Fitting a minibinder to a DtxR-type helix-turn-helix domain

The starting design is a 64-residue minibinder that lays one of its strands alongside the N-terminal segment of its target, an HTH dtxR-type domain-containing protein from Bacillota. All structures and outcomes here are computed, not measured.

Target sequence: MKLHASGEDYLEAILMLQKKSGMVRSVDLARHMGFSKPSISHAVGVLRDGGFLTVDKDGFLHLTDIGREIAEKIYERHRFFTEQLVAAGVDQETAEQDACRIEHAISEESFQKLKDALRKEGDDMGN

Starting binder: PVEMYPEEGNFFTLYYEGYQYILHAVYNEETGEYDVDLIMTTAEEDDEDVIEMLKEAVREYLNQ

Predicted structure:
Amino acid sequence: MKLHASGEDYLEAILMLQKKSGMVRSVDLARHMGFSKPSISHAVGVLRDGGFLTVDKDGFLHLTDIGREIAEKIYERHRFFTEQLVAAGVDQETAEQDACRIEHAISEESFQKLKDALRKEGDDMGN
Amino acid sequence: PVEMYPEEGNFFTLYYEGYQYILHAVYNEETGEYDVDLIMTTAEEDDEDVIEMLKEAVREYLNQ
Repeated sequence: MKLHASGEDYLEAILMLQKKSGMVRSVDLARHMGFSKPSISHAVGVLRDGGFLTVDKDGFLHLTDIGREIAEKIYERHRFFTEQLVAAGVDQETAEQDACRIEHAISEESFQKLKDALRKEGDDMGN
Repeated sequence: PVEMYPEEGNFFTLYYEGYQYILHAVYNEETGEYDVDLIMTTAEEDDEDVIEMLKEAVREYLNQ
């Protein structure tokens, strides 16, 4: 099973909620993403069957190693692009919306090279 | 041919040319149309024309 952008958004949301609150249930995910309970229940089932998350006996969602790897990569891109856009003068809300689109479109190679290029620019200016 | 199986929460399981596609539809009140997204697929290569055809099939089903 190969995840697409909308599938990756679920994993990123779970990761973000875990960072904020520690323990995540389907109801928390539904509230965060603004989807109905039936939609979230089905999505969780699909992601579990795909090997991206597990649901424990108490109903808490846990990312698998593969699910966490995907979520962490998308989350890193989200934060990076949001921060760069805000630094460039884009308002926070617009920056987050744009980052959400960019984070799925960019390849890992391009993202890493872009980060390296910005780090070099900062080093040159800081020297 | 496309096989379509509607699921709970406006999820759709489609089969096309031996691959499975899981799509999700959300009604967009601003456009009056369903926004349909591909969630997952067993296909190793993405064919954007196929994906768009599958999304349209879901929209047509929902607009009946």

The binder's Ile39 and Thr41, on its fourth strand, form backbone hydrogen bonds with target His4 and Lys2, while binder Met40 rests among hydrophobic side chains. Binder Glu7, Gly9 and Phe11 meet the target helix that carries Ser39, His42 and Ala43. Each step makes one or more substitutions in the binder, starting from the best design so far, and is judged against it.

Q: Binder Ile39 pairs with the backbone of target His4 and touches Ser6. Would Ile39Phe make binding weaker or stronger?

A: Stronger, the prediction says, and Phe39 is carried forward. The backbone bond stays, and the ring also reaches target Gly7, Tyr10, Ala43, Val46 and Leu47. Filling this largely nonpolar pocket between two helices probably outweighs the contacts lost by binder Asp37 with target Ser6 and by binder Met40 with target Leu47.

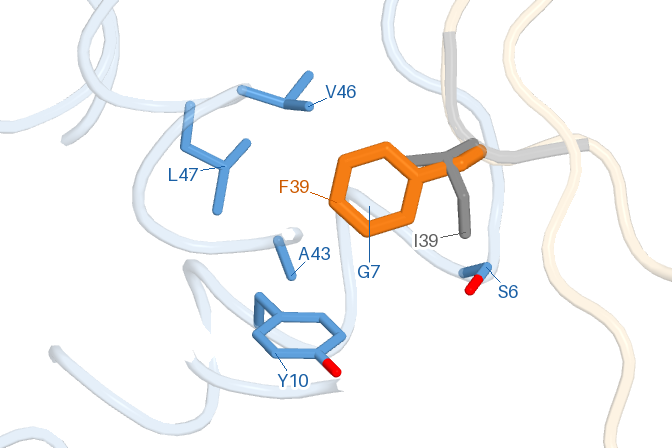
Ile39Phe, with the old side chain in gray, the new one in orange, and target Ser6, Gly7, Tyr10, Ala43, Val46 and Leu47 in blue. Each close-up shows one of several predicted models, with close polar atoms joined by dashes; the text follows the consensus of the predictions, so the two can differ.

Q: Binder Phe39 now fills that pocket, Thr41 pairs with target Lys2, and Glu44 grazes the same lysine. Would Phe39Ile/Thr41Ser/Glu44Tyr make the binder worse or better?

A: Far worse, as modelled. The variant cannot be placed reliably on the target. Losing the ring may contribute, but the three substitutions cannot be separated here.

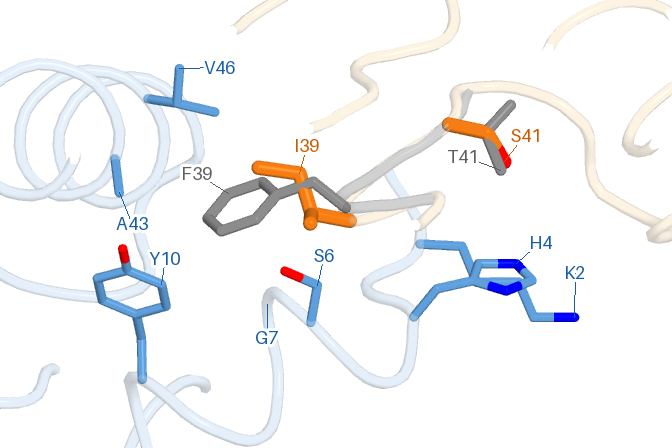
Phe39Ile and Thr41Ser laid onto the earlier pose, near target Lys2, His4, Ser6 and Tyr10.

Q: Binder Thr41 holds target Lys2 through its backbone. Does Thr41Ser alone damage the interface?

A: No, predicted binding holds, though with no gain Thr41 stays. Serine keeps the backbone bond and adds a hydrogen bond to target His4, while binder Asp46 loses its own to that histidine. The exchange appears to be even.

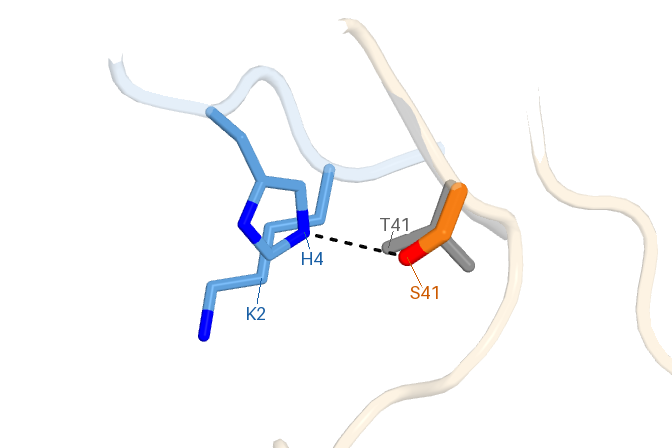
Thr41Ser beside target Lys2 and His4.

Q: Binder Val26 only just reaches target Phe35. Would the Val26Met variant bind more weakly or more strongly?

A: Probably neither; the two are computed to be roughly equal, and Val26 stays. The longer methionine does settle against Phe35, but that contact seems to add little.

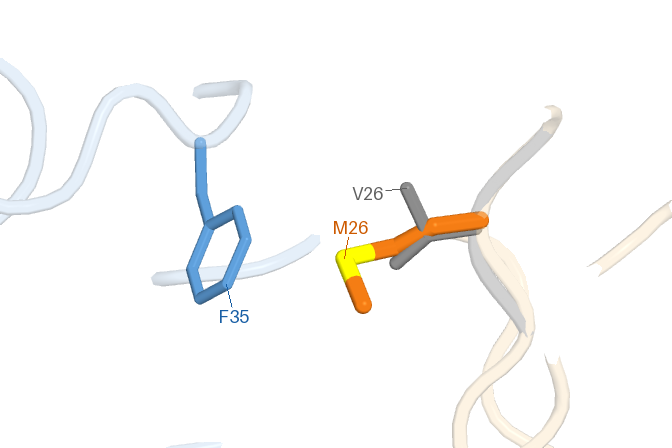
Val26Met next to target Phe35.

Q: Binder Gln20 brushes target Met1. Would Gln20Arg make binding worse or better?

A: Neither, by the prediction, so it is not adopted. Arginine lies more fully against Met1, but a chain end is often mobile and may offer little reward for extra contact.

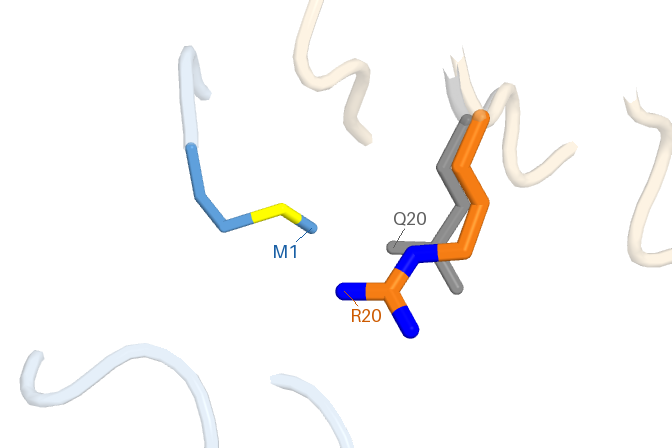
Gln20Arg next to target Met1.

Q: Binder Val26 sits at the edge of target Phe35, and binder Leu38 leans on target His4. Does Val26Pro/Leu38Phe damage the interface?

A: Yes, binding is expected to suffer, and the pair is dropped. Both new residues rest against those same partners, so the contacts do not explain the loss. Proline lacks a backbone NH and may unsettle the binder's third strand, though it is not tested alone.

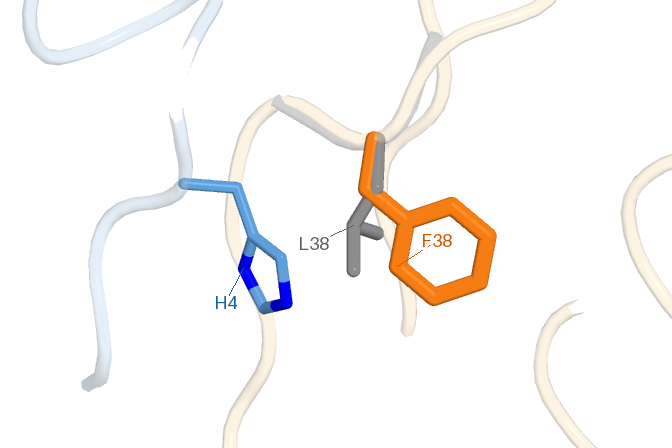
Leu38Phe beside target His4.

Q: Binder Phe39 occupies the pocket, while Thr42 lies against target Met1 and binder Glu44 skims target Lys2. Would Phe39Ile/Thr42Ser/Glu44Pro weaken binding or strengthen it?

A: Probably neither; the predictions are about level, and the best design so far stands. Ile39 gives up most of the pocket, Ser42 and Pro44 make only faint contact, and binder Asp37 regains its hydrogen bond to target Ser6. The loop substitutions may offset the missing ring, so the cost of isoleucine seems to depend on its company.

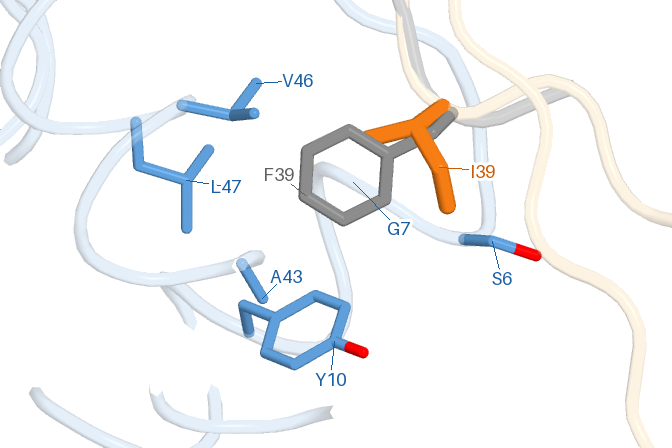
Phe39Ile among target Ser6, Gly7, Tyr10, Ala43, Val46 and Leu47.

Q: Binder Gly9, in a loop, hydrogen-bonds through its backbone to target Ser39. Would Gly9Trp make the binder worse or better?

A: Much worse in the prediction, with no dependable binding position, so Gly9 stays. There may be no room for tryptophan so near the target helix, or the loop may need a backbone shape that glycine adopts more easily.

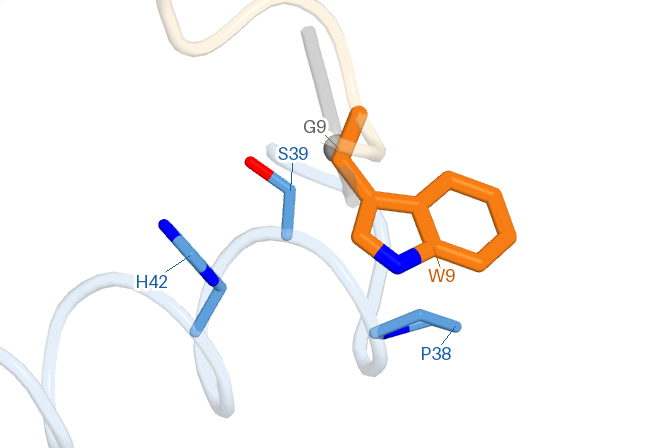
Gly9Trp with target Pro38, Ser39 and His42.

Q: Binder Thr41 still pairs with the backbone of target Lys2. Does Thr41Asn harm the interface?

A: No, modelled binding is about the same, and threonine is retained. Asparagine keeps the pairing and takes over the hydrogen bond to target His4 from binder Asp46. Binder Leu38 gains a backbone bond to target Ser6, perhaps balancing lost packing against target Met1 and Phe52.

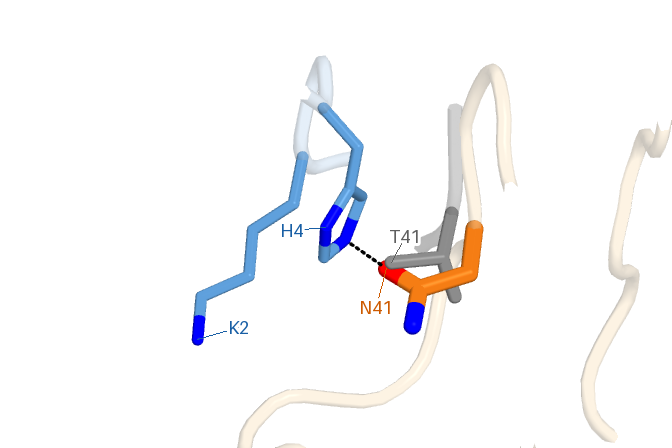
Thr41Asn beside target Lys2 and His4.

Q: Binder Glu8 grazes target Pro38 and His42, and binder Phe11 covers target Ser39, His42 and Ala43. Binder Asp46 forms a salt bridge with target Lys2 and a hydrogen bond with His4. Would Glu8Arg/Phe11Ile/Asp46Gln bind more weakly or more strongly?

A: Far more weakly, according to the prediction, and it is set aside. Arg8 makes little contact, Ile11 misses target Ser39, and Gln46 touches target His4 but forms no salt bridge. Binder Gly9 and His24 lose their bonds to Ser39, although binder Asn10 gains one. Both the lost charge pair and the altered fit on the helix could contribute.

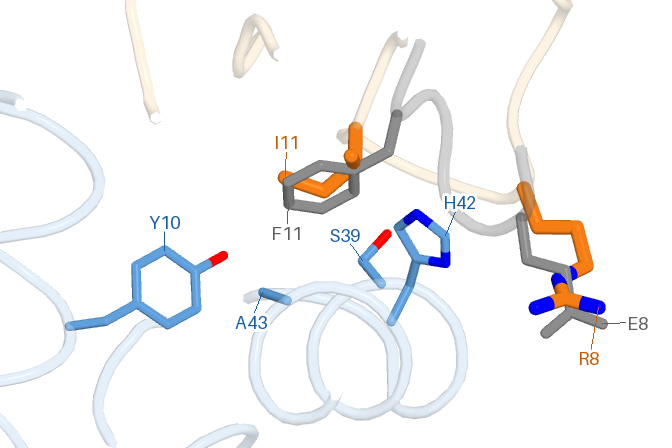
Phe11Ile and Glu8Arg with target Tyr10, Ser39, His42 and Ala43.

Q: Binder Met4 has no lasting contact with the target, while His24 touches target Phe35 and hydrogen-bonds to Ser39. Would Met4Ile/His24Gln make binding worse or better?

A: Better, as computed, and both are carried forward. Gln24 hydrogen-bonds to target Ser6 and Tyr10 and lies against the tyrosine, and binder Leu38 gains a backbone bond with Ser6. The flexible amide may suit these hydroxyl groups and let the strand pairing extend. Ile4 makes no steady contact, but an indirect contribution cannot be excluded.

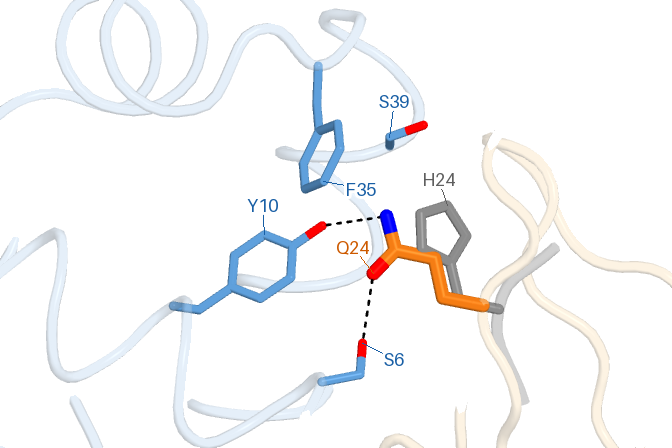
His24Gln among target Ser6, Tyr10, Phe35 and Ser39.

Q: Binder Glu7 rests on target His42, and binder Phe39 sits in the pocket. Does Glu7Arg/Phe39Asp damage the interface?

A: Yes, predicted binding suffers badly, no trustworthy pose emerges, and neither substitution is kept. Burying a charged aspartate near target Val46 and Leu47 is a plausible cause, though the charge reversal at binder position 7 may also matter.

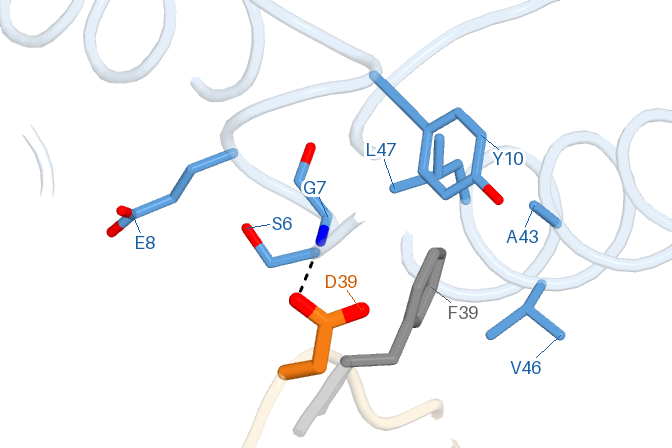
Phe39Asp with target Ser6, Gly7, Glu8, Tyr10, Ala43, Val46 and Leu47.

Q: Binder Phe11 spans target Ser39, His42 and Ala43. Would Phe11Met make binding weaker or stronger?

A: Weaker, by the prediction, so Phe11 stays. Methionine keeps His42 and Ala43 but loses Ser39, whose hydrogen bond shifts from the backbone of binder Gly9 to that of Asn10. A broad, flat ring probably seats this region better than a flexible chain.

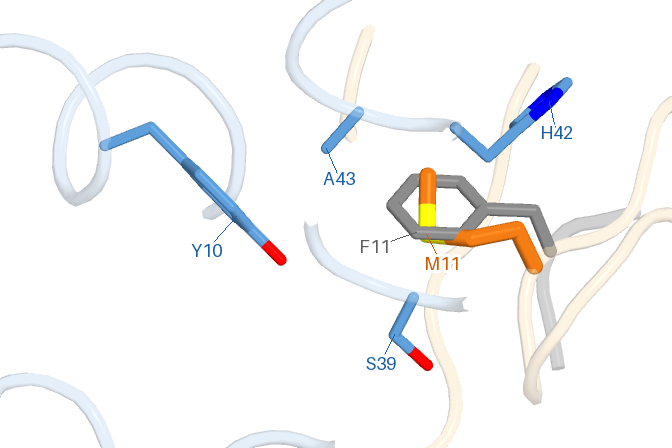
Phe11Met with target Tyr10, Ser39, His42 and Ala43.

Q: Binder Phe39 reaches from target Ser6, Gly7 and Tyr10 across to Ala43, Val46 and Leu47. Would Phe39Leu make the binder worse or better?

A: Worse, as modelled, and Phe39 remains. Leucine falls short of Ala43 and Leu47, and binder Leu38 loses its backbone bond with target Ser6. It is suitably nonpolar but apparently too small to fill the pocket.

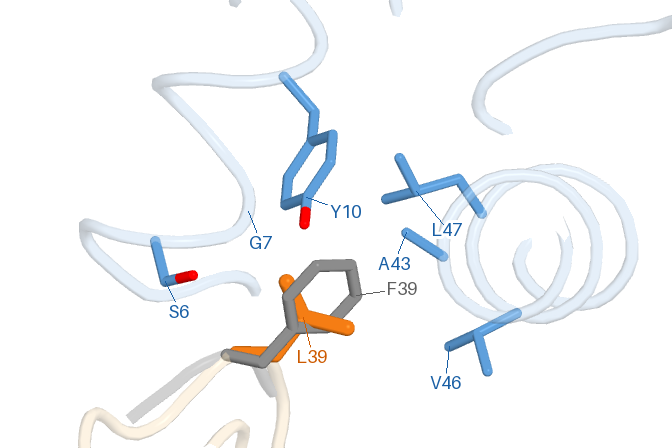
Phe39Leu among target Ser6, Gly7, Tyr10, Ala43, Val46 and Leu47.

Q: Binder Glu8 makes only glancing contact with target Pro38 and His42. Does Glu8Asp hurt the interface?

A: No, binding is expected to hold, and the best design so far is unchanged. Aspartate keeps the charge and the same faint contacts, which suggests that the extra length does little here.

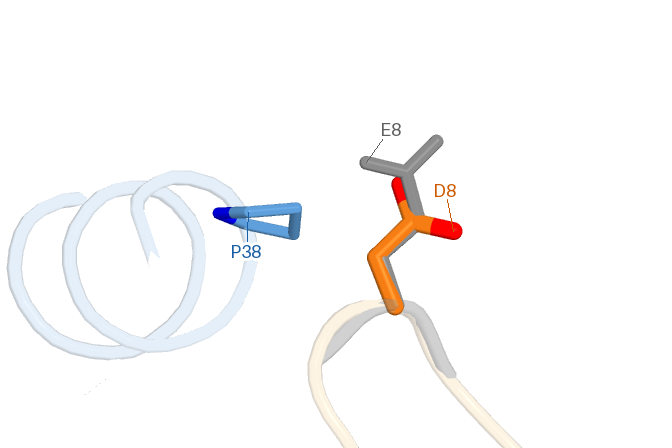
Glu8Asp near target Pro38.

Q: Binder Phe11 lies over target Ser39, His42 and Ala43, while the binder's own Ala43 skims target Lys2. Would Phe11Leu/Ala43Tyr bind more weakly or more strongly?

A: More weakly, the prediction says, so both are dropped. Tyr43 hardly engages Lys2, and binder Gln24 loses its hydrogen bond to target Ser6. Leu11 loses target Ser39, as does binder Gly9, repeating the pattern seen with isoleucine and methionine. That points toward the missing ring without clearing the tyrosine.

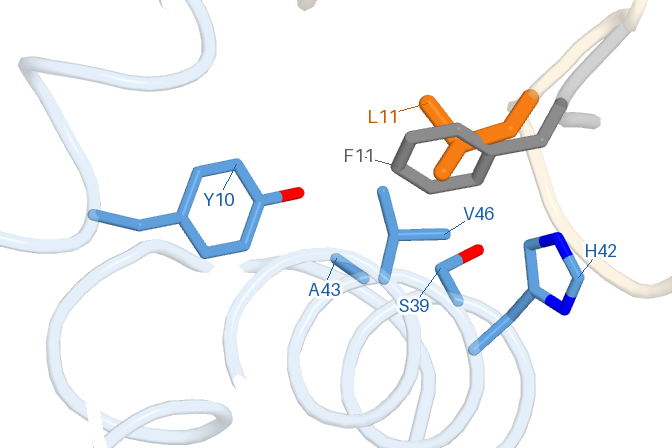
Phe11Leu with target Tyr10, Ser39, His42, Ala43 and Val46.

Q: Binder Glu7 leans on target His42, binder Glu8 brushes target Pro38 and His42, and binder Phe39 fills the pocket. Would Glu7Leu/Glu8Gly/Phe39Leu make binding worse or better?

A: Far worse, as computed, with no reliable placement on the target, and nothing is kept. Leu39 alone costs less, so replacing the glutamates probably adds to the harm, perhaps by removing charge or loosening the first strand.

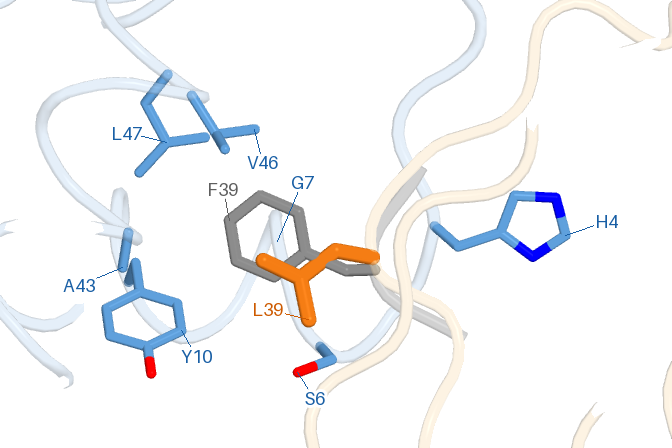
Phe39Leu with target His4, Ser6, Gly7, Tyr10, Ala43, Val46 and Leu47.

Q: Binder Thr41 and Thr42 contact target Lys2 and Met1 respectively, while Glu60, in the binder's helix, has no steady target partner. Does Thr41Ser/Thr42Ser/Glu60Asp damage the interface?

A: No, it is predicted to benefit binding, and all three are carried forward. Ser41 keeps the backbone pairing and replaces binder Asp46 in hydrogen-bonding to target His4, while Ser42 eases away from Met1. These contacts do not explain the gain, especially as Thr41Ser alone makes no clear difference in an earlier design.

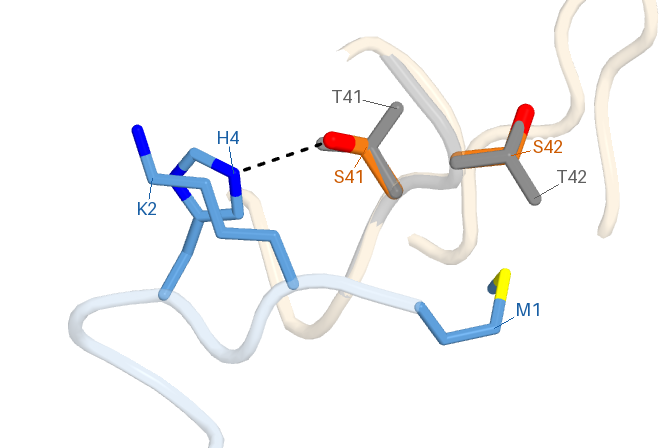
Thr41Ser and Thr42Ser beside target Met1, Lys2 and His4.

Q: Binder Ser41 bonds to target Lys2 and His4, and binder Asp46 forms the salt bridge to that lysine. Would Ser41Asp/Asp46Tyr make binding weaker or stronger?

A: Far weaker in the prediction, and the pair is discarded. The binder shifts to a different pose, with Asp41 hydrogen-bonding to target Ser39 and binder Tyr46 lying against target Pro38 and Ser39. Losing the hold on the target's N-terminal segment probably explains this, but neither substitution is tested alone.

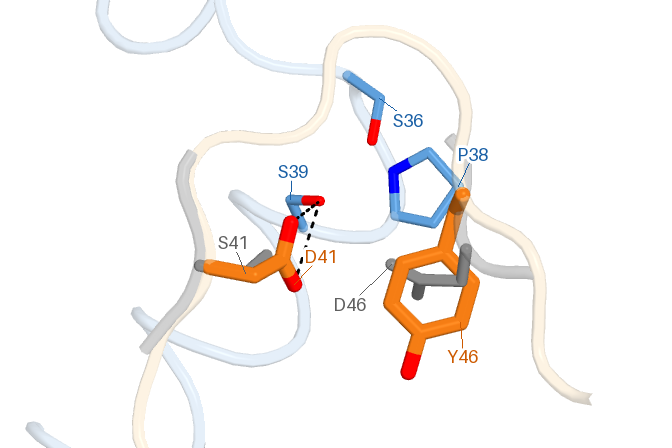
Ser41Asp and Asp46Tyr near target Ser36, Pro38 and Ser39, with the old binder laid onto the new pose.

The best design overall carries Met4Ile/His24Gln/Ile39Phe/Thr41Ser/Thr42Ser/Glu60Asp. It is predicted to bind far better than the start, and its interface is modelled with confidence.

Final binder: PVEIYPEEGNFFTLYYEGYQYILQAVYNEETGEYDVDLFMSSAEEDDEDVIEMLKEAVRDYLNQ

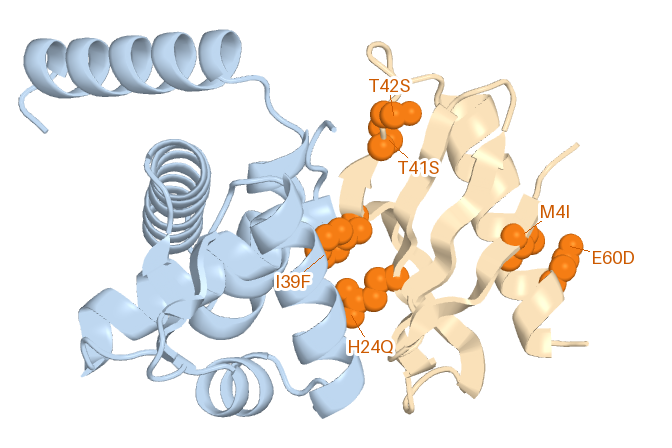
The final complex, with the target in pale blue, the binder in pale orange and the side chains that differ from the start as orange spheres.

The predictions favor a binder whose strand pairs with the target's N-terminal backbone, with binder positions 38, 39 and 41 bonding to target Ser6, His4 and Lys2. They favor phenylalanine at binder position 39, filling the pocket between the helices, and at 11, covering target Ser39, His42 and Ala43, with glycine nearby at binder position 9.

Around that core, the best design places Gln24 against target Ser6 and Tyr10, nonpolar Ile22 and Met40 against target Val46, Glu7 against target His42, and acidic Asp46 opposite target Lys2, though none of these is tested in isolation. Binder position 41 accepts small, neutral polar side chains, and longer residues at 20 and 26 bring no predicted gain.

The predictions argue against bulk at binder position 9 and against swapping either ring for an aliphatic chain, although one combination tolerates Ile39. Less certainly, since the evidence comes from combined substitutions, they also disfavor aspartate at 39 or 41, proline at 26, and removing the negative charges at 7, 8 and 46.